# Nanobody recognition of a secreted serine-rich protein from Streptomyces

The target is a secreted serine-rich protein from Streptomyces, possibly one domain of it: MLRKAYVLGTAALVAALLTGCTSGSSGDRTDHANPAGADTTAPAAQPGKYRTLPEACGAVPRGTLEALLPGLAQITDPNQRERAYAGRATLTYDTDRRTGCRWKVESAHATDHLHVDFERVVSYDNTVSDDSQAESVFAAKQAAANLPEPTSIQSSGANSGSSSSPSSSASVPTDVATADLRPRALSDLGDEAFLDDSLTTSGSTSQQRTVTVAFRTSNVIVTIEYTEQPTRVGVVPDSEEMQDRARKLADQLADSLSD

The starting binder is a nanobody, numbered sequentially along its chain: QVQLVESGGGVVQAGGSLRLSCAASGSTSNIKVMAWYRQAPGNVRRLVAAIEVYTGYPNYEDSVRGRFTISRDNAENTVSLQMNSLKPEDTAIYYCNVGPSDFFDEGDYRSWGQGTQVTVSS

This is the structural model for those sequences.
Amino acid sequence: MLRKAYVLGTAALVAALLTGCTSGSSGDRTDHANPAGADTTAPAAQPGKYRTLPEACGAVPRGTLEALLPGLAQITDPNQRERAYAGRATLTYDTDRRTGCRWKVESAHATDHLHVDFERVVSYDNTVSDDSQAESVFAAKQAAANLPEPTSIQSSGANSGSSSSPSSSASVPTDVATADLRPRALSDLGDEAFLDDSLTTSGSTSQQRTVTVAFRTSNVIVTIEYTEQPTRVGVVPDSEEMQDRARKLADQLADSLSD
Amino acid sequence: QVQLVESGGGVVQAGGSLRLSCAASGSTSNIKVMAWYRQAPGNVRRLVAAIEVYTGYPNYEDSVRGRFTISRDNAENTVSLQMNSLKPEDTAIYYCNVGPSDFFDEGDYRSWGQGTQVTVSS
């Protein structure tokens, strides 16, 4: 009741604002005539679709865990194996608003980490829907990511996104393989999505790659962080392979939420 | 490690206001969430408000919505809780905490500070 009431009020106020400009122009703007029917029929859009979050450690199918964390298959002790598959629920300030799970697996070749996070966004402004608030939160996360400038209509879209064939070698990306795997927006995943991929070099140790996939569906934001640190110096985690694994998990989670 | 120091508590009449402050120091670069909790005598520690560091998005427990405002300063090392229209049921020790910067056992939490007492008399 209380949460629903404030969200419903928010949508009604937005509808009223939209009619303000036109009511001043029409000769039929009979000073008193609100297009009342339209104002009162938009409350369904105010609450977000989701009112709860899934339990994060159970949200990832075991086969998918094994694909992202190949060291799981190498664990022979039954208790250690069970704990590794179970993961660790992240501590949260409110399980109705944020849930997450972390997995860490060490193998002879690498240490792999997976973190899955679900955030259910709620608006505290009667004029802003939960979905609109989630769009704002997601936009801030996307702005923080190291994405290339979007191919806006004013830049590369008109000239065939960077002269795709002949000039893709030097002008847009310094390295074609690297450019193909750079941080970017993703299509066909939730309502909006992005992928970030970064390689961290520290001291004389091996290089660590972190792939992040984030997407929003209605008022839920899902973030996947997938990290690999090889045990041997000079080994670089494969960008394409890690991205493919993280995107497959993201697709599965998006399908699960749509259910 | 992160060190947390809470301040600003005290005794106030019902309907009054207080502003709590929490200064974070040490290894603060990976803090993703800053939060205020409270613990009344004989009860578990419960969330009051949280703010996402990067987005600035706040979350509130229902009983304080509209009365309390969480905010973070520009230096990103201090979180505040403005508490208005205080009620006797707001009486508790208030603690700040930060979200984990790592997803392993010992890294799941930052330290808790000693807390700051808020007492609301009727």

All structures and binding effects described here are computational predictions, and none comes from an experiment.

## 1. Y109L

The first candidate changes Tyr109 in the binder's CDR3, which rests against Leu91 in a target loop. Predicted affinity is lower, so the starting design remains the reference for comparison. The candidate cannot be placed reliably on the target. Leucine may lack the reach or breadth of the aromatic ring, but the contacts cannot confirm this.

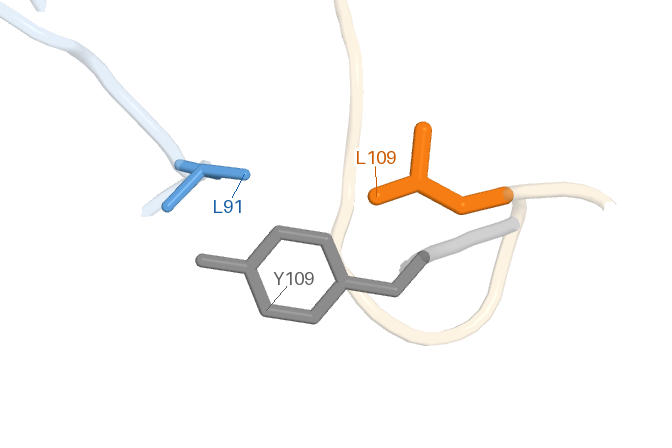
Y109L beside target Leu91, with the old side chain in gray, the new one in orange and target residues in blue. Dashes in these pictures mark polar contacts in a single prediction; only those that persist from model to model count as bonds in the text.

## 2. Y57D

Tyr57 in the binder's CDR2 lies against target Val121, Gln133 and Val137 and forms a hydrogen bond with the backbone of Val122. With aspartate here, predicted binding is greatly reduced, and the reference is kept. The model finds no dependable binding arrangement. A short, charged side chain is probably a poor match for valines, which offer nothing to repay the cost of stripping away its water.

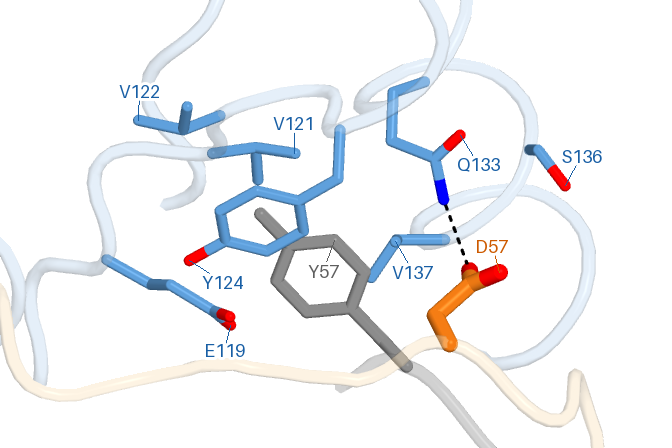
Y57D with target Glu119, Val121, Val122, Tyr124, Gln133, Ser136 and Val137.

## 3. G99I and G107D

Both substitutions replace CDR3 glycines that have no consistent contact with the target. The modelled interaction gets stronger, and this candidate becomes the reference.

The binder repositions, and its Ile99 meets target Leu91, Thr92 and Tyr93, while its Tyr109 leaves Leu91. Asp107 finds no lasting partner. New nonpolar contact with the target loop is a plausible source of the gain, though neither substitution is tried alone.

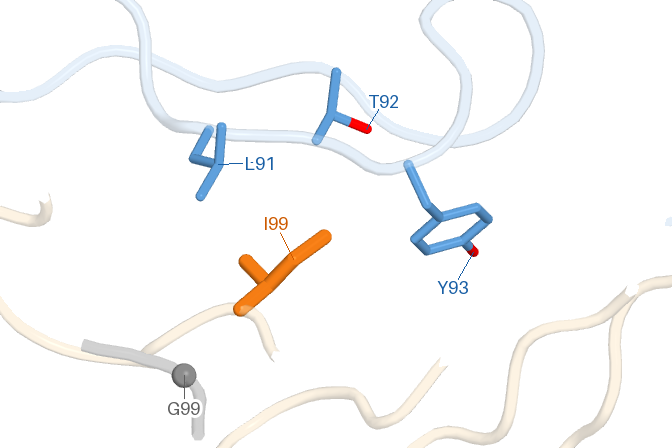
G99I with target Leu91, Thr92 and Tyr93.

## 4. D105E

Asp105 in the binder's CDR3 forms a salt bridge with target Arg88, and glutamate extends the same charge by one carbon. Predicted binding is improved, and D105E is carried forward.

In an altered orientation, Glu105 gives up that salt bridge and lies along target Ala89 and Leu91. It forms a hydrogen bond to the Thr92 backbone, and its own backbone pairs with that of Ala89. Further hydrogen bonds link binder Phe103 to target Leu91 through their backbones, binder Glu52 to target Tyr93, and binder Arg65 to the target's Ser123 backbone. The extra length apparently lets CDR3 fit more closely along the target's main chain.

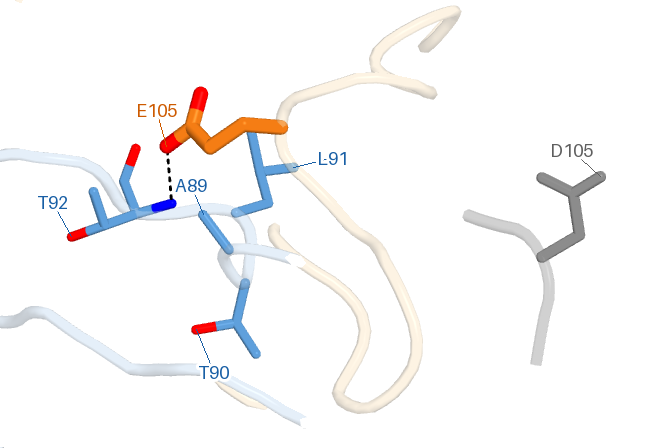
D105E with target Ala89, Thr90, Leu91 and Thr92, the old binder superimposed on the new pose.

## 5. Y54E and T55S

These CDR2 residues sit at the margin of the interface, with Tyr54 grazing target Ala144 and Thr55 grazing Val137, both in a helix. Predicted affinity is higher, and the reference takes on both substitutions.

Glu54 brushes target Lys141, and Ser55 stays in light contact with Val137. Binder Tyr57 now reaches target Tyr124, and the binder's Ser101 backbone gains a hydrogen bond to target Arg102. An acid near a lysine may be favorable, but such faint contacts do not establish which substitution matters.

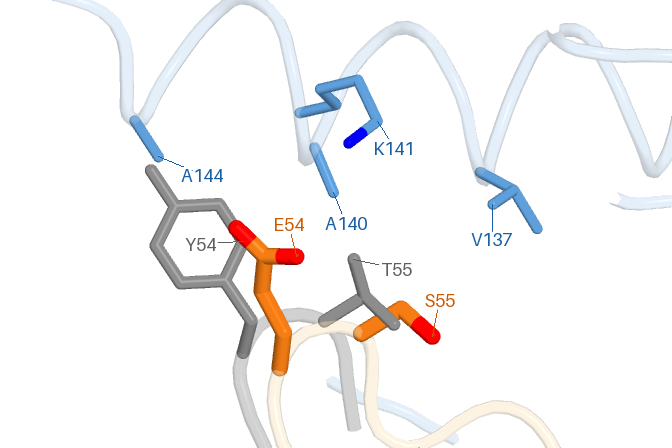
Y54E and T55S with target Val137, Ala140, Lys141 and Ala144.

## 6. E106M

Glu106 in the binder's CDR3 lies against target Arg88 and forms a salt bridge with it. Methionine makes predicted binding much weaker and is not adopted.

Met106 holds no regular contact, and the binder moves. Its Ser101 and Phe103 lose their backbone hydrogen bonds to target Arg102 and Leu91, and its Tyr57 no longer rests against Val122. The charge pair probably helps hold CDR3 in register, which a neutral chain of similar length cannot do.

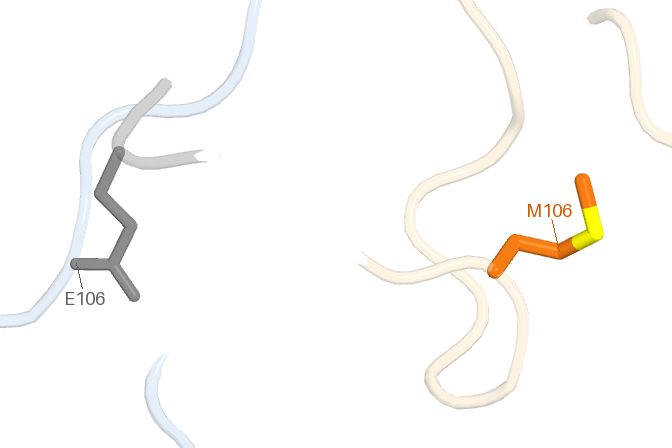
E106M, with the old binder superimposed on the new pose and no target residue near enough to draw.

## 7. Y57F and N59E

In CDR2, Tyr57 touches target Val121, Val122, Tyr124, Gln133 and Val137 and bonds to the Val122 backbone. Asn59 rests on target Tyr93 and forms hydrogen bonds with it and Arg97. Predicted affinity is far lower for this candidate, leaving the reference as it is.

In the rearranged complex, Phe57 retains only Val137, and binder Glu52 loses its hydrogen bond to Tyr93. Glu59 still touches Tyr93 and gains a salt bridge to Arg97 and a hydrogen bond to Tyr124, but it sits near the target's negative Glu119. The missing hydroxyl, charge repulsion or both could be responsible.

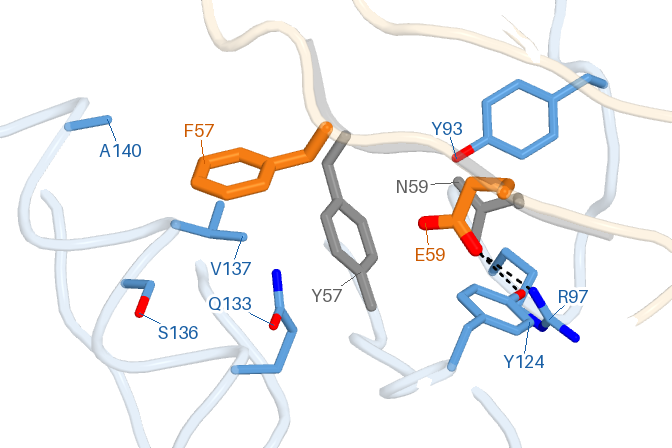
Y57F and N59E with target Tyr93, Arg97, Tyr124, Gln133, Ser136, Val137 and Ala140.

## 8. E52Q and E106Q

This candidate turns two binder acids into amides. Glu52 in CDR2 has a hydrogen bond to target Tyr93 and a salt bridge to Arg98, although it lies near Glu119. Glu106 pairs with target Arg88. The modelled interaction gets weaker, and both glutamates stay.

As the binder resettles, Gln52 forms a hydrogen bond with target Glu119, and Gln106 with Arg102. Binder Phe103 and Phe104 reach target His115 and His113, but Phe103 loses its backbone bond to Leu91. The lost salt bridges seem to outweigh any relief of repulsion, although their separate contributions are unknown.

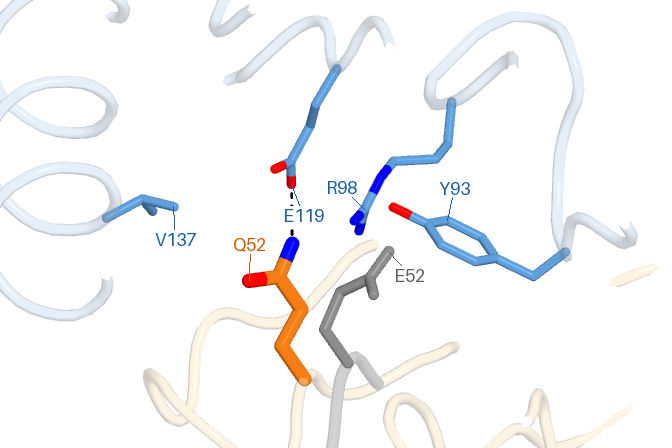
E52Q with target Tyr93, Arg98, Glu119 and Val137.

## 9. E106M and R110S

In CDR3, Glu106 is the partner of target Arg88, while Arg110 only skims Leu91. Predicted binding falls sharply, and the candidate is set aside.

Neither new residue keeps hold of the target. The binder is displaced, losing its hydrogen bonds from Arg65 to the target's Ser123 backbone and from Ser101 to Arg102. E106M alone already causes a large drop, so R110S offers no evident rescue and its own effect is unclear.

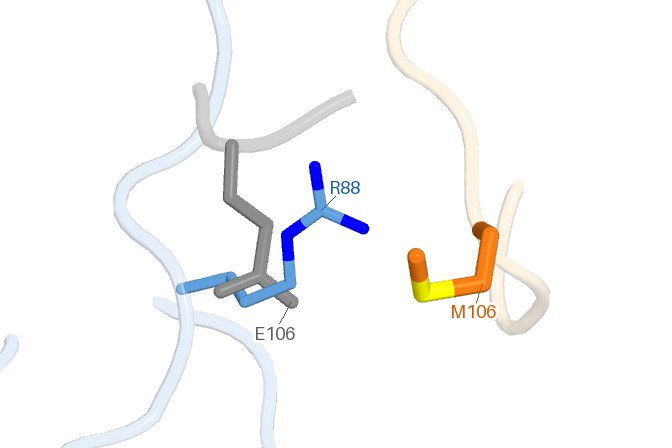
E106M with target Arg88, the old binder superimposed on the new pose.

## 10. A50G and F104T

Ala50 in the binder's CDR2 touches target Tyr93, and Phe104 in CDR3 spreads across Arg88, Ala89, Thr90 and Arg102. Predicted binding is much weaker with the pair replaced, and the reference stands.

Gly50 no longer reaches Tyr93, and Thr104 has only a glancing contact with Arg102. Binder Glu105 also loses its hydrogen bond to the target's Thr92 backbone. Both substitutions remove nonpolar surface, so this candidate alone cannot say which is costly.

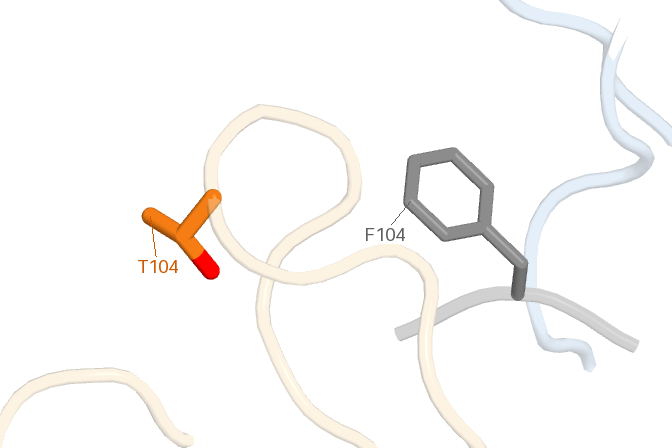
F104T, with the old binder superimposed on the new pose and no target residue near enough to draw.

## 11. A50G

Here the only change is removal of the binder's Ala50 methyl group, which touches target Tyr93. Predicted affinity is far lower, so alanine is retained.

Besides the Tyr93 contact, the binder loses Tyr57's contacts with target Val122 and Tyr124 and Ser101's hydrogen bond to Arg102. The methyl probably fills a small space against the ring, and glycine may also loosen the binder's backbone. A50G is thus enough to produce a large loss without F104T.

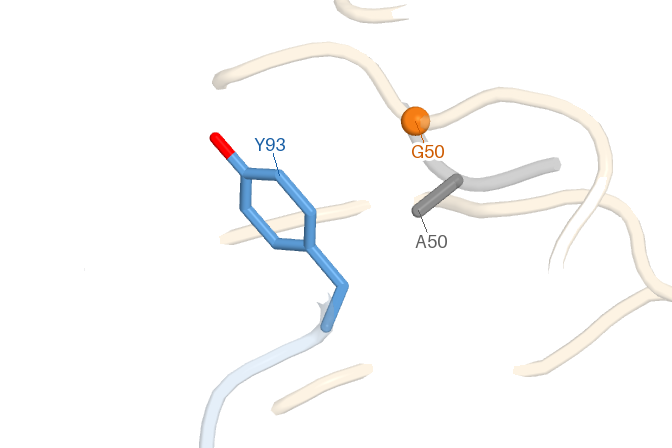
A50G with target Tyr93.

## 12. Y57H

The binder's Tyr57 spans target Val121, Val122, Tyr124, Gln133 and Val137, with a hydrogen bond to the Val122 backbone. With histidine, predicted binding is stronger, making this candidate the new reference.

His57 covers less surface but preserves the hydrogen bond and the contacts with Val121, Gln133 and Val137. Binder Glu54 and Ser55 now settle against target Lys141 and Val137. The smaller polar ring may let CDR2 approach the helix more closely while staying tied to the target backbone.

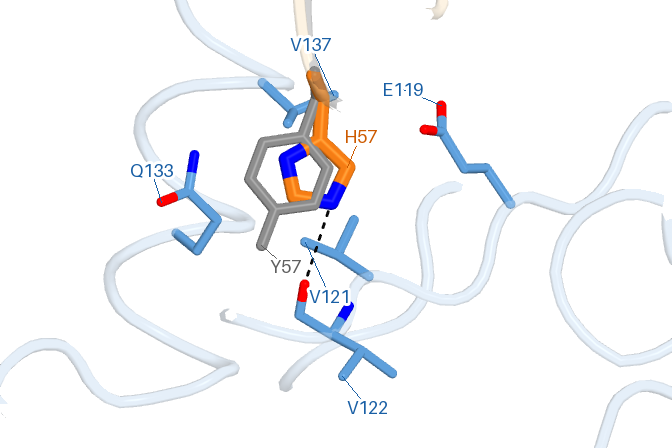
Y57H with target Glu119, Val121, Val122, Gln133 and Val137, the old binder superimposed on the new pose.

## 13. H57I

Isoleucine replaces the binder histidine that touches target Val121, Gln133 and Val137 and bonds to the Val122 backbone. Predicted binding is reduced, and His57 stays.

Ile57 keeps Gln133 and Val137 but loses Val121 and the hydrogen bond. Binder Glu54 also loses its salt bridge to target Lys141. Hydrophobicity alone appears insufficient here: the variants at position 57 together point to a ring that can donate a hydrogen bond.

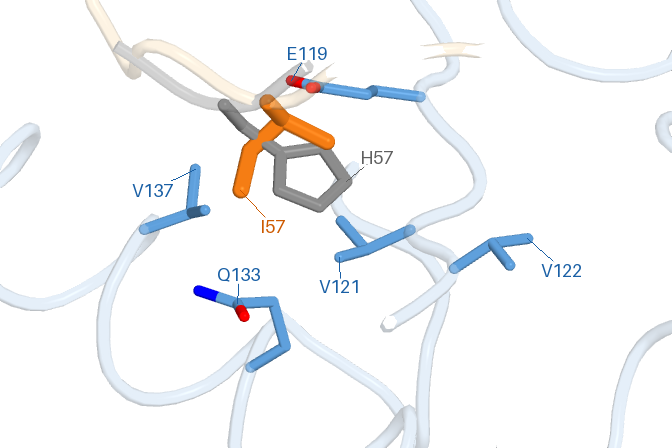
H57I with target Glu119, Val121, Val122, Gln133 and Val137.

## 14. F104V

Phe104 in the binder's CDR3 rests on target Arg88, Thr90 and Arg102. With valine, predicted binding is essentially unchanged, and the reference is not replaced.

Val104 touches the same residues and Ala89 as well, so an aromatic ring seems dispensable. Binder Glu105 loses its Leu91 contact and Thr92 hydrogen bond, and binder Asp107 loses a salt bridge it has in the reference with target Arg88. The contacts do not explain why these losses cost so little.

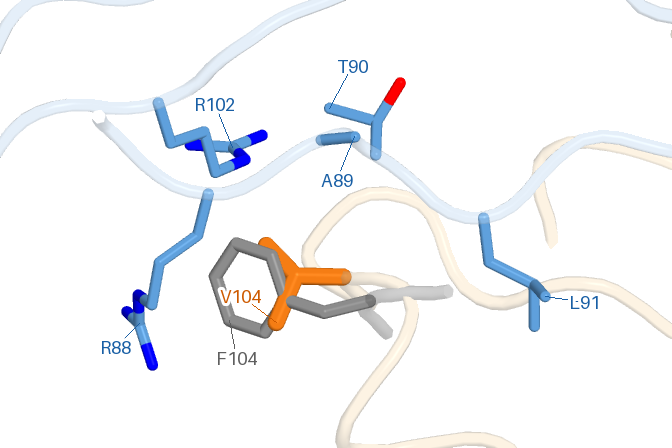
F104V with target Arg88, Ala89, Thr90, Leu91 and Arg102.

## 15. N59Q and F104D

Binder Asn59 lies against target Tyr93 and Arg97 and forms hydrogen bonds with both, while Phe104 contacts Arg88, Thr90 and Arg102. The modelled interaction gets weaker, and neither substitution is kept.

Gln59 touches both partners but bonds only to Arg97. Asp104 forms salt bridges with Arg88 and Arg102, while binder Glu52 and Glu105 loosen their hold on target Tyr93 and the Leu91–Thr92 segment. The new charge pairs apparently fail to offset the disturbed fit, though either substitution could cause the decline.

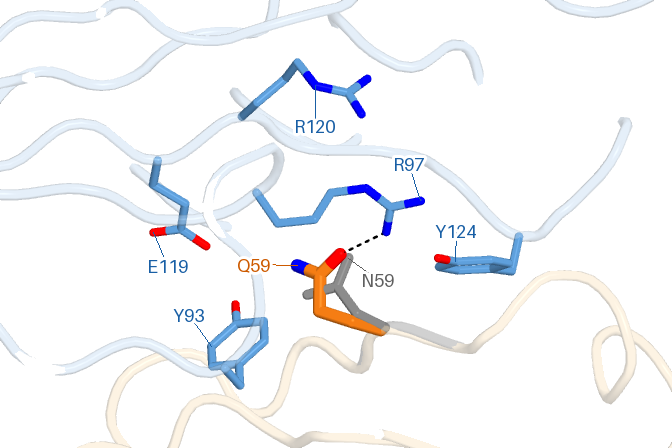
N59Q with target Tyr93, Arg97, Glu119, Arg120 and Tyr124.

## 16. H57Y and E106G

This candidate restores tyrosine in place of binder His57, which sits among target Val121, Gln133 and Val137, and removes the Glu106 side chain that pairs with Arg88. Predicted affinity is lower, and the reference holds.

The binder adjusts its position. Tyr57 keeps the Val122 backbone bond and regains Tyr124, but binder Glu54 and Ser55 draw away from the target helix, and Gly106 finds no partner. Both changes plausibly contribute, given the earlier results at these positions.

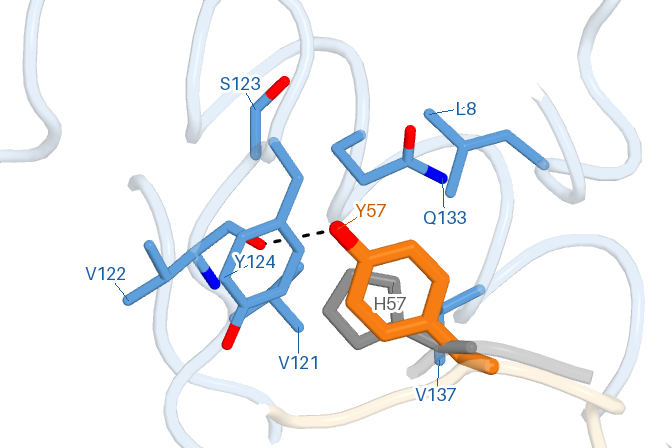
H57Y with target Leu8, Val121, Val122, Ser123, Tyr124, Gln133 and Val137.

## What the predictions favor

The best design is candidate 12, carrying Y54E, T55S, Y57H, G99I, D105E and G107D. Its modelled interface is confident, and its predicted binding is much stronger than that of the starting nanobody.

Its sequence is: QVQLVESGGGVVQAGGSLRLSCAASGSTSNIKVMAWYRQAPGNVRRLVAAIEVESGHPNYEDSVRGRFTISRDNAENTVSLQMNSLKPEDTAIYYCNVIPSDFFEEDDYRSWGQGTQVTVSS

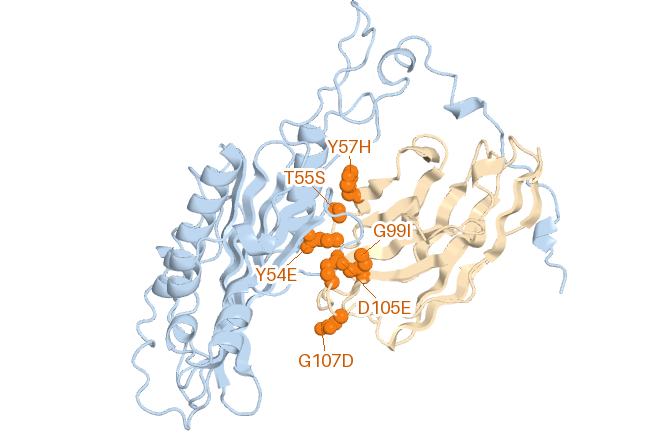
The final complex, with the target in pale blue, the binder in pale orange and side chains that differ from the start as orange spheres.

The predictions favor close, largely nonpolar contact around target Leu91 and Tyr93. Binder Val33, Leu47, Ala50 and Ile99 surround Tyr93, with Glu52 and Asn59 supplying hydrogen bonds. CDR3 follows the backbone from target Ala89 to Thr92, where glutamate at binder position 105 does better than aspartate. Position 104 accepts either phenylalanine or valine.

At binder position 57, a ring able to bond to the target's Val122 backbone is preferred, with histidine ahead of tyrosine. Nearby, the binder's framework residues Tyr60 and Arg65 rest against target Tyr124.

Acids are favored where they meet the target's basic residues: binder Glu106 with Arg88 has the clearest support, while evidence for Glu52 with Arg98 and Glu54 with Lys141 comes from paired substitutions. The changes to avoid are glycine at 50, aspartate or a purely nonpolar side chain at 57, and loss of the charge at 106. Extra salt bridges are no guarantee, since the candidates that add them at 59 or 104, each alongside another substitution, have lower predicted affinity.